# Designing a minibinder for a Hint domain protein

The target is a Hedgehog/Intein (Hint) domain-containing protein from Roseobacteraceae.

Target sequence: MLLSHETAFARFTAVTATMAPPAPGLPAGTMLETEAGWSPVEEIRPGTRVATIDGGFCQVIAAHAVPPAPAPLWRIPGGTLGTCSDLLLPEGHFLALNGPDCRHLFGLPTVLAPVAALAGFEGIHRLPARPLPAHSLRFAEEEVVWAQTGARILMPGEAPGRHFQRLDYGQTRALLMLRSGGNLAPDLAA

Starting binder: SRAELEARKRELQAQYDEVNAAIEAGPKNERGRRPPHDPENPLDRREDVLRAQLFEVMMALRRL

Predicted starting complex, target first:
């Protein structure tokens, strides 16, 4: 007899325990690079191949419209972080940062910064929470994709593995202080 | 004009594909991935420039 509530419960519990909270979506109109050229996120479908910072073009496994919900929203002004135009990101997104200062501080060529920790750097600021049409993309493994030309945004994978080091708030602030020569504006919540 | 923008897009795309092929021919890490993006690497820098140029051409075409 191989039917066991402990075995079924353990499998269910393990699956539940390894599932990450849903990643935030990207607002409609956010431009991502695909194999067929730059495309707004709402036009991307499962099977679309999207450019990533280290994997070439990777296939989207799932794409869904995200129900609008009010959440803190961050504006990244065009011209910052390699962007060519304004980028709006709901709370919970991570951006990849790279450079000699990342190697200096963390021994890593690339790190992930939570968007909220970027506050005050080069005009990045919080906007009032409001519902926006957004779209969630998921890959086989977590990927970092190109948006608005040079922004690097973390996208979730179906596999549970993490391939990029996430910084906490304090580590991100330390990196930004180094980049700004000590001239980092405070995090103003409103 | 549209014809000029389409010609420019084709030229940039050919250069972009050449850069991507060169990067793909290079060393891979233990995941089978290219080395981390490095703006001091000449191929990565050229890739960045071409990515931005293709974006600008595509945006111009969408406005026609």
């Amino acid at each position: 007899m191989l039917l066991s509530h402990e075995t079924a419960f353990a499998r269910f519990t393990a699956v539940t325990a390894t599932m990450a909270p849903p990643a935030p979506g990207l607002p409609a109109g956010t431009m991502l690079e695909t194999e067929a050229g730059w495309s707004p996120v709402e036009e991307i479908r499962p099977g679309t191949r999207v450019a990533t910072i280290d994997g070439g073009f990777c296939q989207v496994i799932a794409a869904h419209a995200v129900p609008p919900a009010p959440a803190p929203l961050w504006r990244i002004p065009g011209g910052t972080l390699g962007t060519c135009s304004d980028l709006l990101l709901p709370e919970g997104h991570f951006l990849a940062l790279n450079g000699p200062d990342c190697r200096h501080l963390f021994g890593l060529p690339t790190v992930l910064a939570p968007v909220a920790a970027l506050a005050g750097f080069e005009g990045i600021h919080r906007l009032p929470a409001r519902p926006l049409p957004a779209h969630s993309l998921r890959f086989a493994e977590e990927e970092v994709v190109w948006a608005q030309t040079g922004a690097r945004i973390l996208m979730p994978g179906e596999a549970p593995g993490r391939h990029f080091q996430r910084l906490d708030y304090g580590q991100t602030r330390a990196l930004l202080m180094l980049r700004s020569g000590g001239n980092l504006a405070p995090d103003l919540a409103a | 004009s549209r014809a000029e923008l389409e010609a420019r897009k084709r030229e940039l795309q050919a250069q972009y594909d050449e850069v991507n092929a060169a990067i793909e021919a290079g060393p891979k890490n233990e995941r089978g991935r290219r080395p981390p993006h490095d703006p001091e690497n000449p191929l990565d820098r050229r890739e960045d420039v071409l990515r931005a140029q293709l974006f600008e051409v595509m945006m111009a075409l969408r406005r026609l």

Every structure here is computed, and every effect on binding comes from a calculation rather than an experiment.

## Around the binder's loop

We begin with P39→F/E40→Q in the binder, and the pair is predicted to be harmless. P39 only grazes the target's N98, and phenylalanine merely brushes N98 and R152. Glutamine gives up E40's faint touch on the target's P100. Both positions seem peripheral, and the starting design stays.

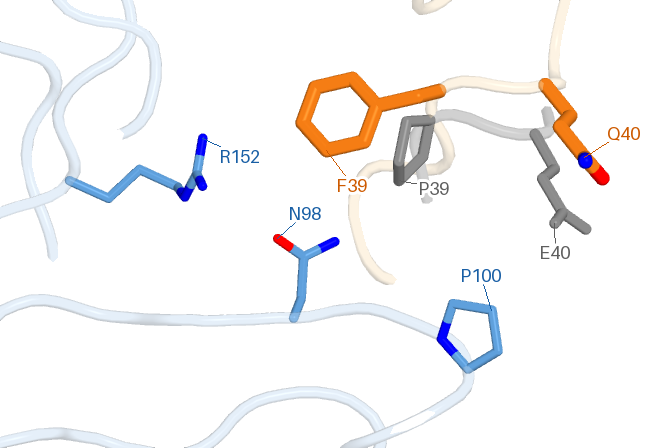
Binder edits P39→F/E40→Q near target N98, P100 and R152, with old side chains gray, new ones orange and target residues blue. These views use one predicted model apiece and draw its polar contacts as dashes; the text follows the consensus of the predictions, so the two can differ.

Next comes E24→K/P36→I, which is predicted to bind more tightly. K24 makes no lasting contact. P36 lay against the target's P109, whereas isoleucine rests on D54 and T110. The loop's backbone hydrogen bonds change too: binder H37 trades target N98 for I53, and binder R34 lets go of target D54. A better seated loop could explain the gain, but we cannot credit either edit alone. This becomes the best design so far.

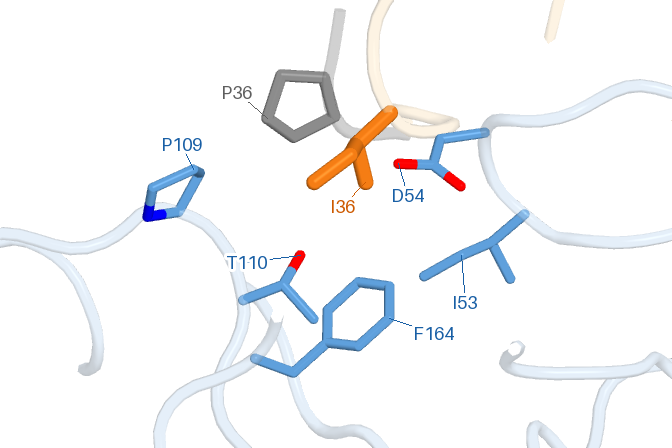
Binder P36→I beside target I53, D54, P109, T110 and F164.

With I36→A/M58→T, predicted binding is essentially unchanged. Alanine returns to the target's P109, and the loop recovers its original backbone bonds. On helix 2, threonine keeps methionine's contact with target W38 but not G37. So isoleucine's bulk may not be what mattered a moment ago. Neither edit is kept.

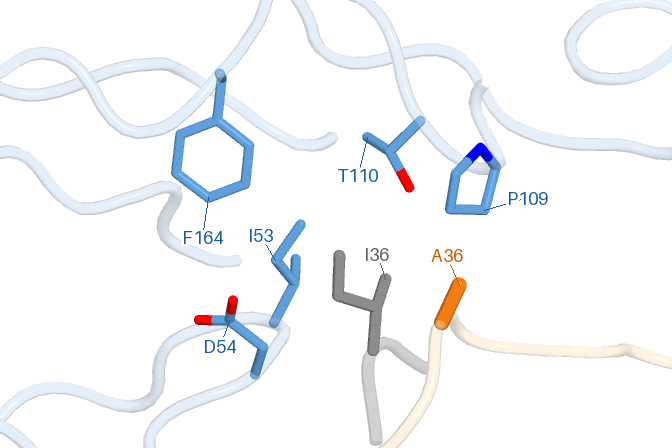
Binder I36→A beside target I53, D54, P109, T110 and F164.

## The helices facing the target's E33 and W38

Our next trial, R51→H/A52→G, is predicted to bind far more weakly. Binder R51 lies against the target's W38 and W146 and forms a salt bridge with E33. Arginine suits such a site, with a long, flat side chain for the rings and a positive tip for the acid. Histidine still meets both tryptophans but offers E33 only a hydrogen bond. Glycine, like A52, hardly reaches target T149, and it tends to destabilize helices. Either edit could be responsible, and we drop both.

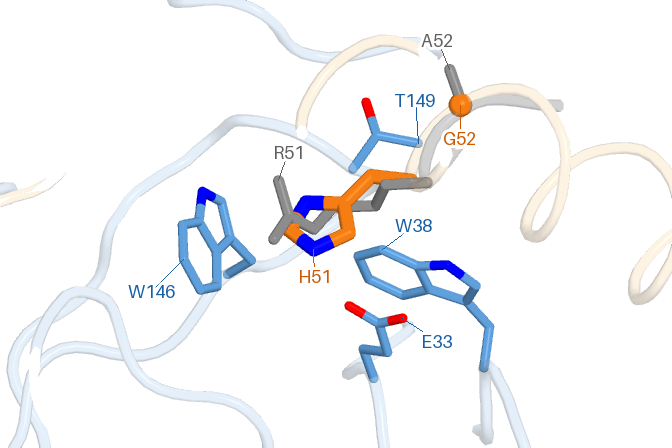
Binder R51→H/A52→G with target E33, W38, W146 and T149.

A single edit on helix 1, Y16→I, is predicted to be harmful. The tyrosine both presses against the target's E33 and hydrogen-bonds to it, while the shorter isoleucine scarcely gets there. Losing one or both of these interactions is the likely cost, so tyrosine stays.

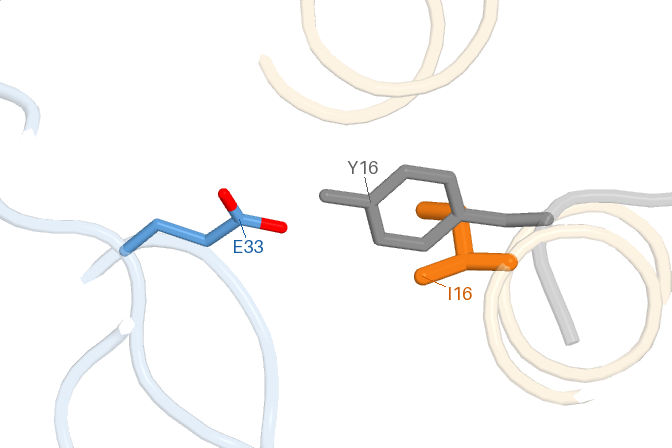
Binder Y16→I opposite target E33.

For Y16→Q/R31→L, the prediction is much weaker binding. Glutamine preserves the hydrogen bond to target E33 but lacks the ring's close fit. In the loop, R31 had salt bridges to the target's D54 and E141, and leaned on H163 with a hydrogen bond. Leucine holds none of these. We cannot divide the blame, and the pair is discarded.

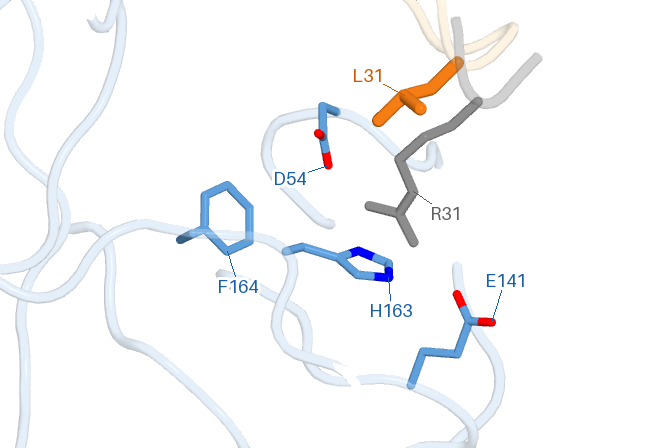
Binder R31→L with target D54, E141, H163 and F164.

Now take M58→E, which is predicted to be helpful. Glutamate covers the target's G37 and W38 as methionine did, and adds a hydrogen bond to the W38 backbone. Binder R62 also bonds to that backbone, while R51 lets go of it. A polar tip plausibly makes better use of this exposed stretch of main chain. We carry E58 forward.

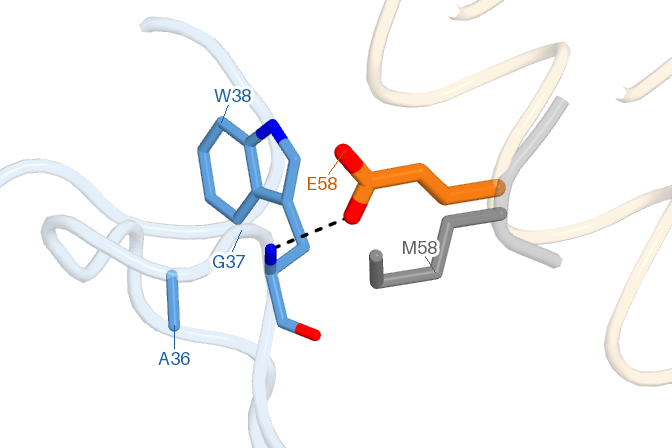
Binder M58→E beside target A36, G37 and W38.

The design with P39→D/R51→V is predicted to bind far more weakly. Aspartate loses the slight touch on target N98, and a salt bridge from binder D38 to target R103 disappears. Valine still meets the target's E33 and W38, but it misses W146 and has no charge to pair with E33. As with histidine, the missing salt bridge is a suspect, though again two edits come together. We keep neither.

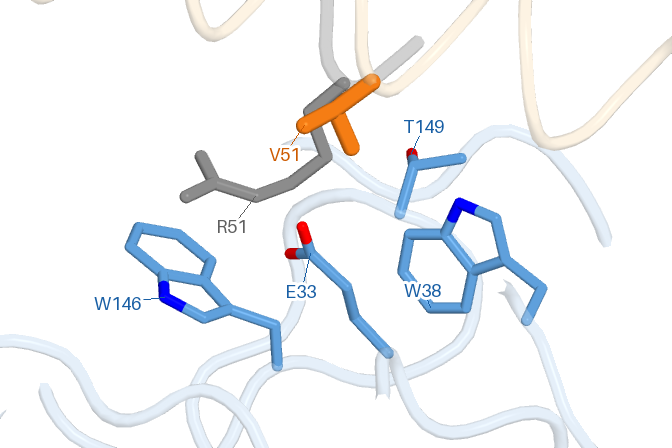
Binder R51→V with target E33, W38, W146 and T149.

## The loop's edge and the helical face

Lengthening a loop side chain with N29→Q is predicted to be harmful. Asparagine only skims the target's D54, and glutamine has no stable partner. Binder R62 even gains a salt bridge with target E43, so the contacts do not explain the loss. N29 remains.

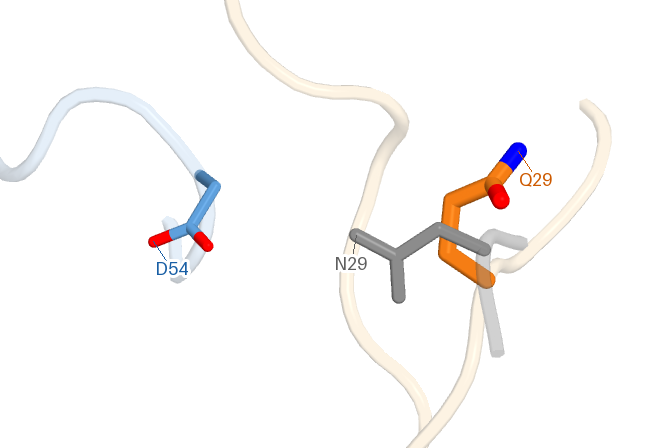
Binder N29→Q near target D54.

On helix 2, E47→A/F55→M is predicted to tighten binding. Position 47 has no persistent contact before or after, although alanine favors a helix and removes a negative charge near an acidic target surface. Methionine keeps F55's contacts with the target's M31, W38 and C84, and exchanges T149 for Q148. Its flexibility may suit this largely nonpolar patch.

The neighbors adjust as well. Binder R51 regains its bond to the target's W38 backbone as E58 and R62 lose theirs, and R62 settles against target P40 and pairs with E43. Whichever edit is responsible, both enter the best design so far.

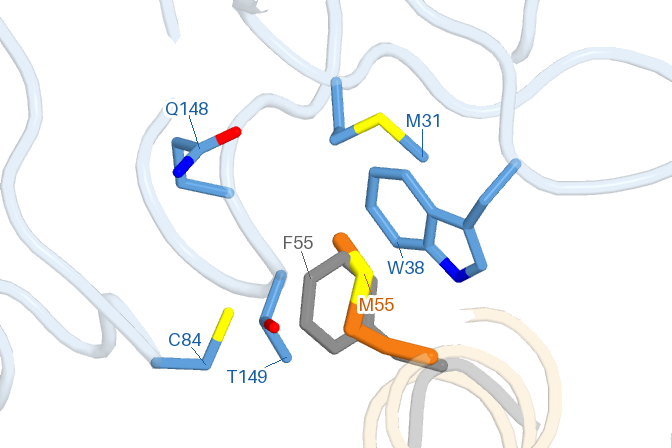
Binder F55→M among target M31, W38, C84, Q148 and T149.

What about Y16→F? It is predicted to be harmless. Phenylalanine cannot hydrogen-bond to the target's E33, but its ring still lies against it. Set beside isoleucine and glutamine, this suggests that the ring matters more than the hydroxyl. With no gain, we retain tyrosine.

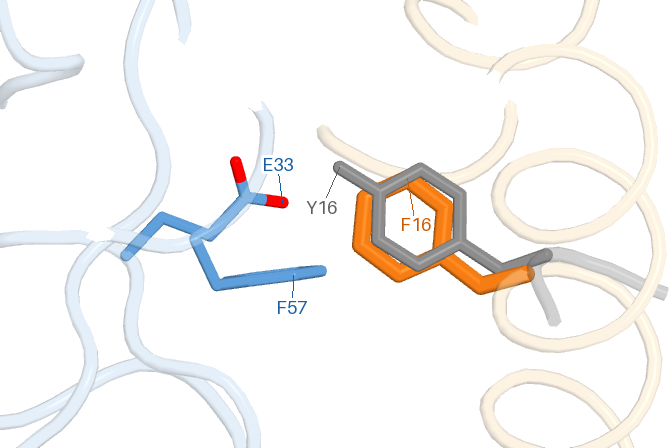
Binder Y16→F with target E33 and F57.

## The loop and the acidic patch around the target's D54

The trial R33→E/R51→L is predicted to weaken binding greatly. Binder R33 lay over the target's D54 and G55, with salt bridges to D54, E141 and E143. Glutamate brings a like charge to those acids and only brushes G55 and G56. Leucine at 51 retains just the contact with target W38. The whole binder shifts, and its R31 loses the bonds to target E141 and H163. Both substitutions are plausible causes, and both are dropped.

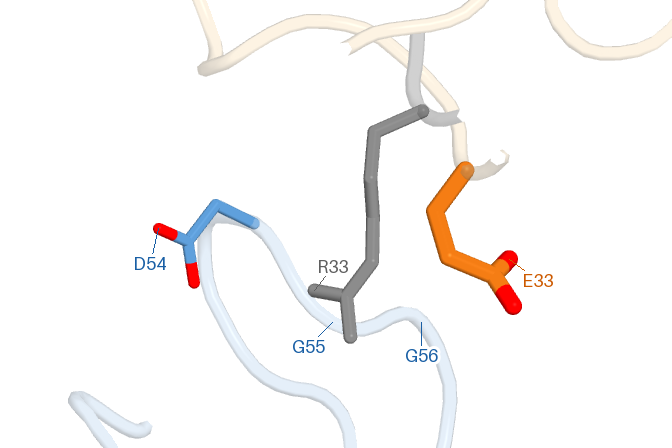
Binder R33→E near target D54, G55 and G56, with the old binder laid onto the new pose.

With R31→N/I36→A, the prediction hardly moves. Asparagine gives up all of R31's contacts, but binder R33 takes over at target H163. Alanine still touches the target's I53 and F164, though no longer D54 or T110. R31 thus looks replaceable when R33 can cover for it, so its lost contacts alone may not explain the earlier Y16→Q/R31→L result. The best design so far is unchanged.

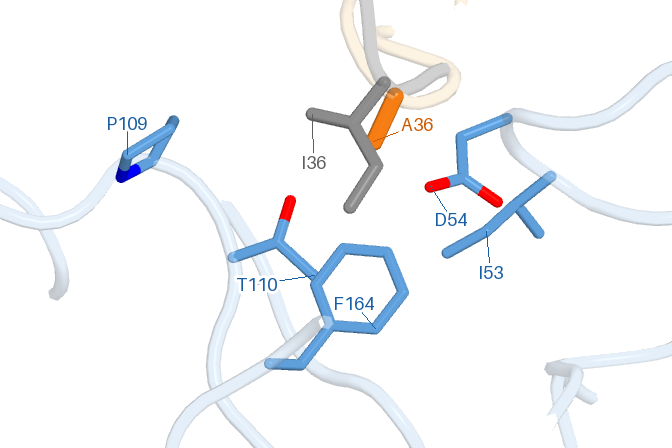
Binder I36→A, from R31→N/I36→A, with target I53, D54, P109, T110 and F164.

The combination I36→A/E58→T is predicted to be harmless. Alanine again keeps the target's I53 and F164, and binder H37 gains a backbone bond to target N98. Threonine rests on target W38 just as glutamate does. E58 has already lost its hydrogen bond in this background, which may be why replacing it costs little. We leave both positions as they were.

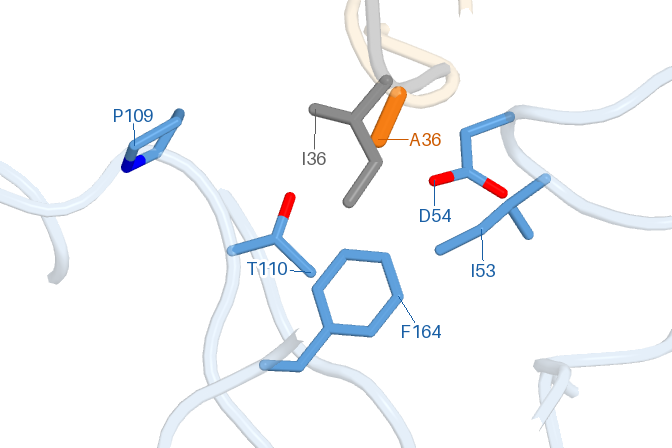
Binder I36→A, from I36→A/E58→T, with target I53, D54, P109, T110 and F164.

For R31→Q/R33→Y, we get a prediction of much weaker binding. Glutamine finds no lasting partner and tyrosine only grazes the target's D54, so the salt bridges from both arginines vanish. Binder R34 also loses its backbone bond to D54. Since R31 could be replaced earlier, the likely problem is losing R33, or leaving the acidic patch with neither arginine. The pair is set aside.

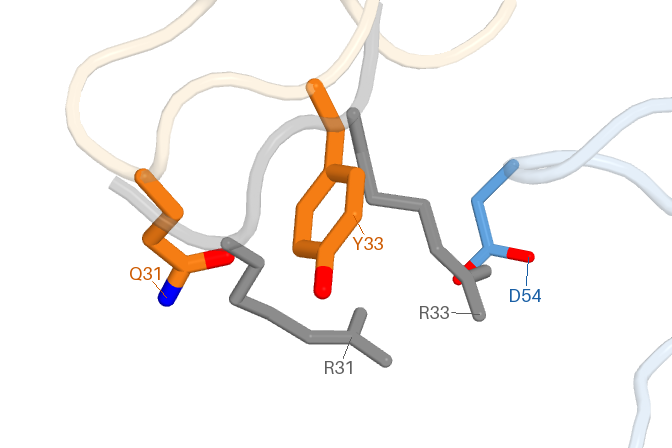
Binder R31→Q/R33→Y near target D54, with the old binder laid onto the new pose.

R34→L/P39→V is predicted to be very harmful. Leucine keeps R34's contact and backbone bond with the target's D54, and valine loses only a faint touch on target N98. Further along, binder I36 no longer rests on target I53, and H37 loses its backbone bond to it. The direct contacts explain little, but a changed loop shape or less positive charge near the acids might contribute. Neither edit is adopted.

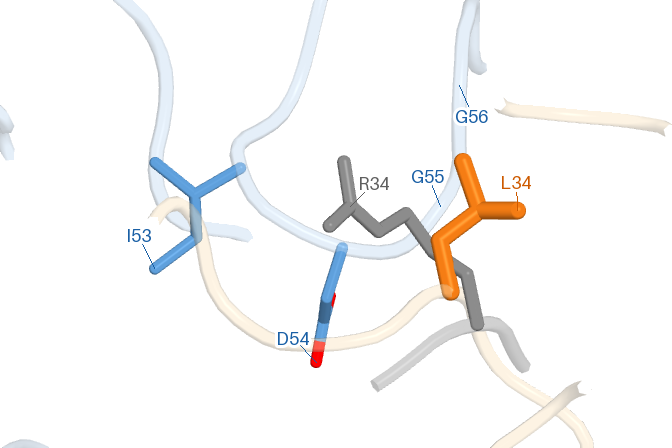
Binder R34→L beside target I53, D54, G55 and G56.

## The whole interface

The best design overall carries E24→K/P36→I/E47→A/F55→M/M58→E. It is predicted to bind far more tightly than the start, and its interface is modelled with confidence.

Final binder: SRAELEARKRELQAQYDEVNAAIKAGPKNERGRRPIHDPENPLDRRADVLRAQLMEVEMALRRL

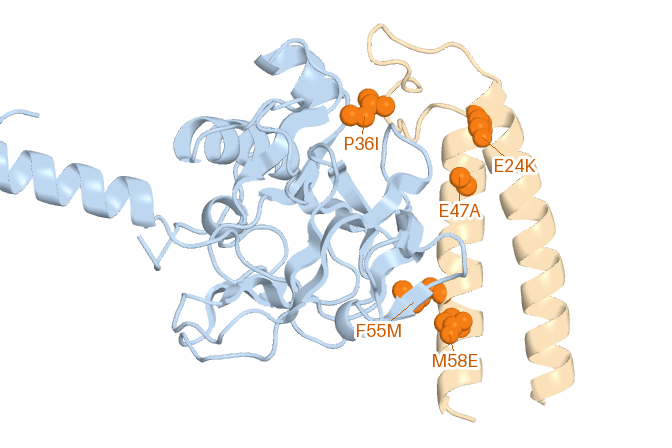
The final complex, with the target pale blue, the binder pale orange and side chains that differ from the start as orange spheres.

So what does this target want? The predictions favor positive charge facing its D54, E141 and E143, above all from binder R33, with R31 in support. They also favor arginine at binder position 51, against the target's E33, W38 and W146, and an aromatic ring at 16, over E33. Every design lacking R33 or R51 fares far worse in the calculations, although each carries a second edit.

On helix 2, the favored design puts methionine at 55 against the target's M31, W38 and C84, alongside alanine at 47. Glutamate or threonine serves at 58 beside target W38, and binder R62 pairs with target E43. In the loop, position 36 accepts isoleucine or alanine, while the backbone of binder R34 and H37 bonds to target D54 and I53.

The predictions argue against an acid at binder position 33, removing R31 and R33 together, shortening the side chain at 51, or giving up the ring at 16. They also advise care with binder N29 and the R34/P39 pair, where edits lower predicted binding even though little direct contact is lost.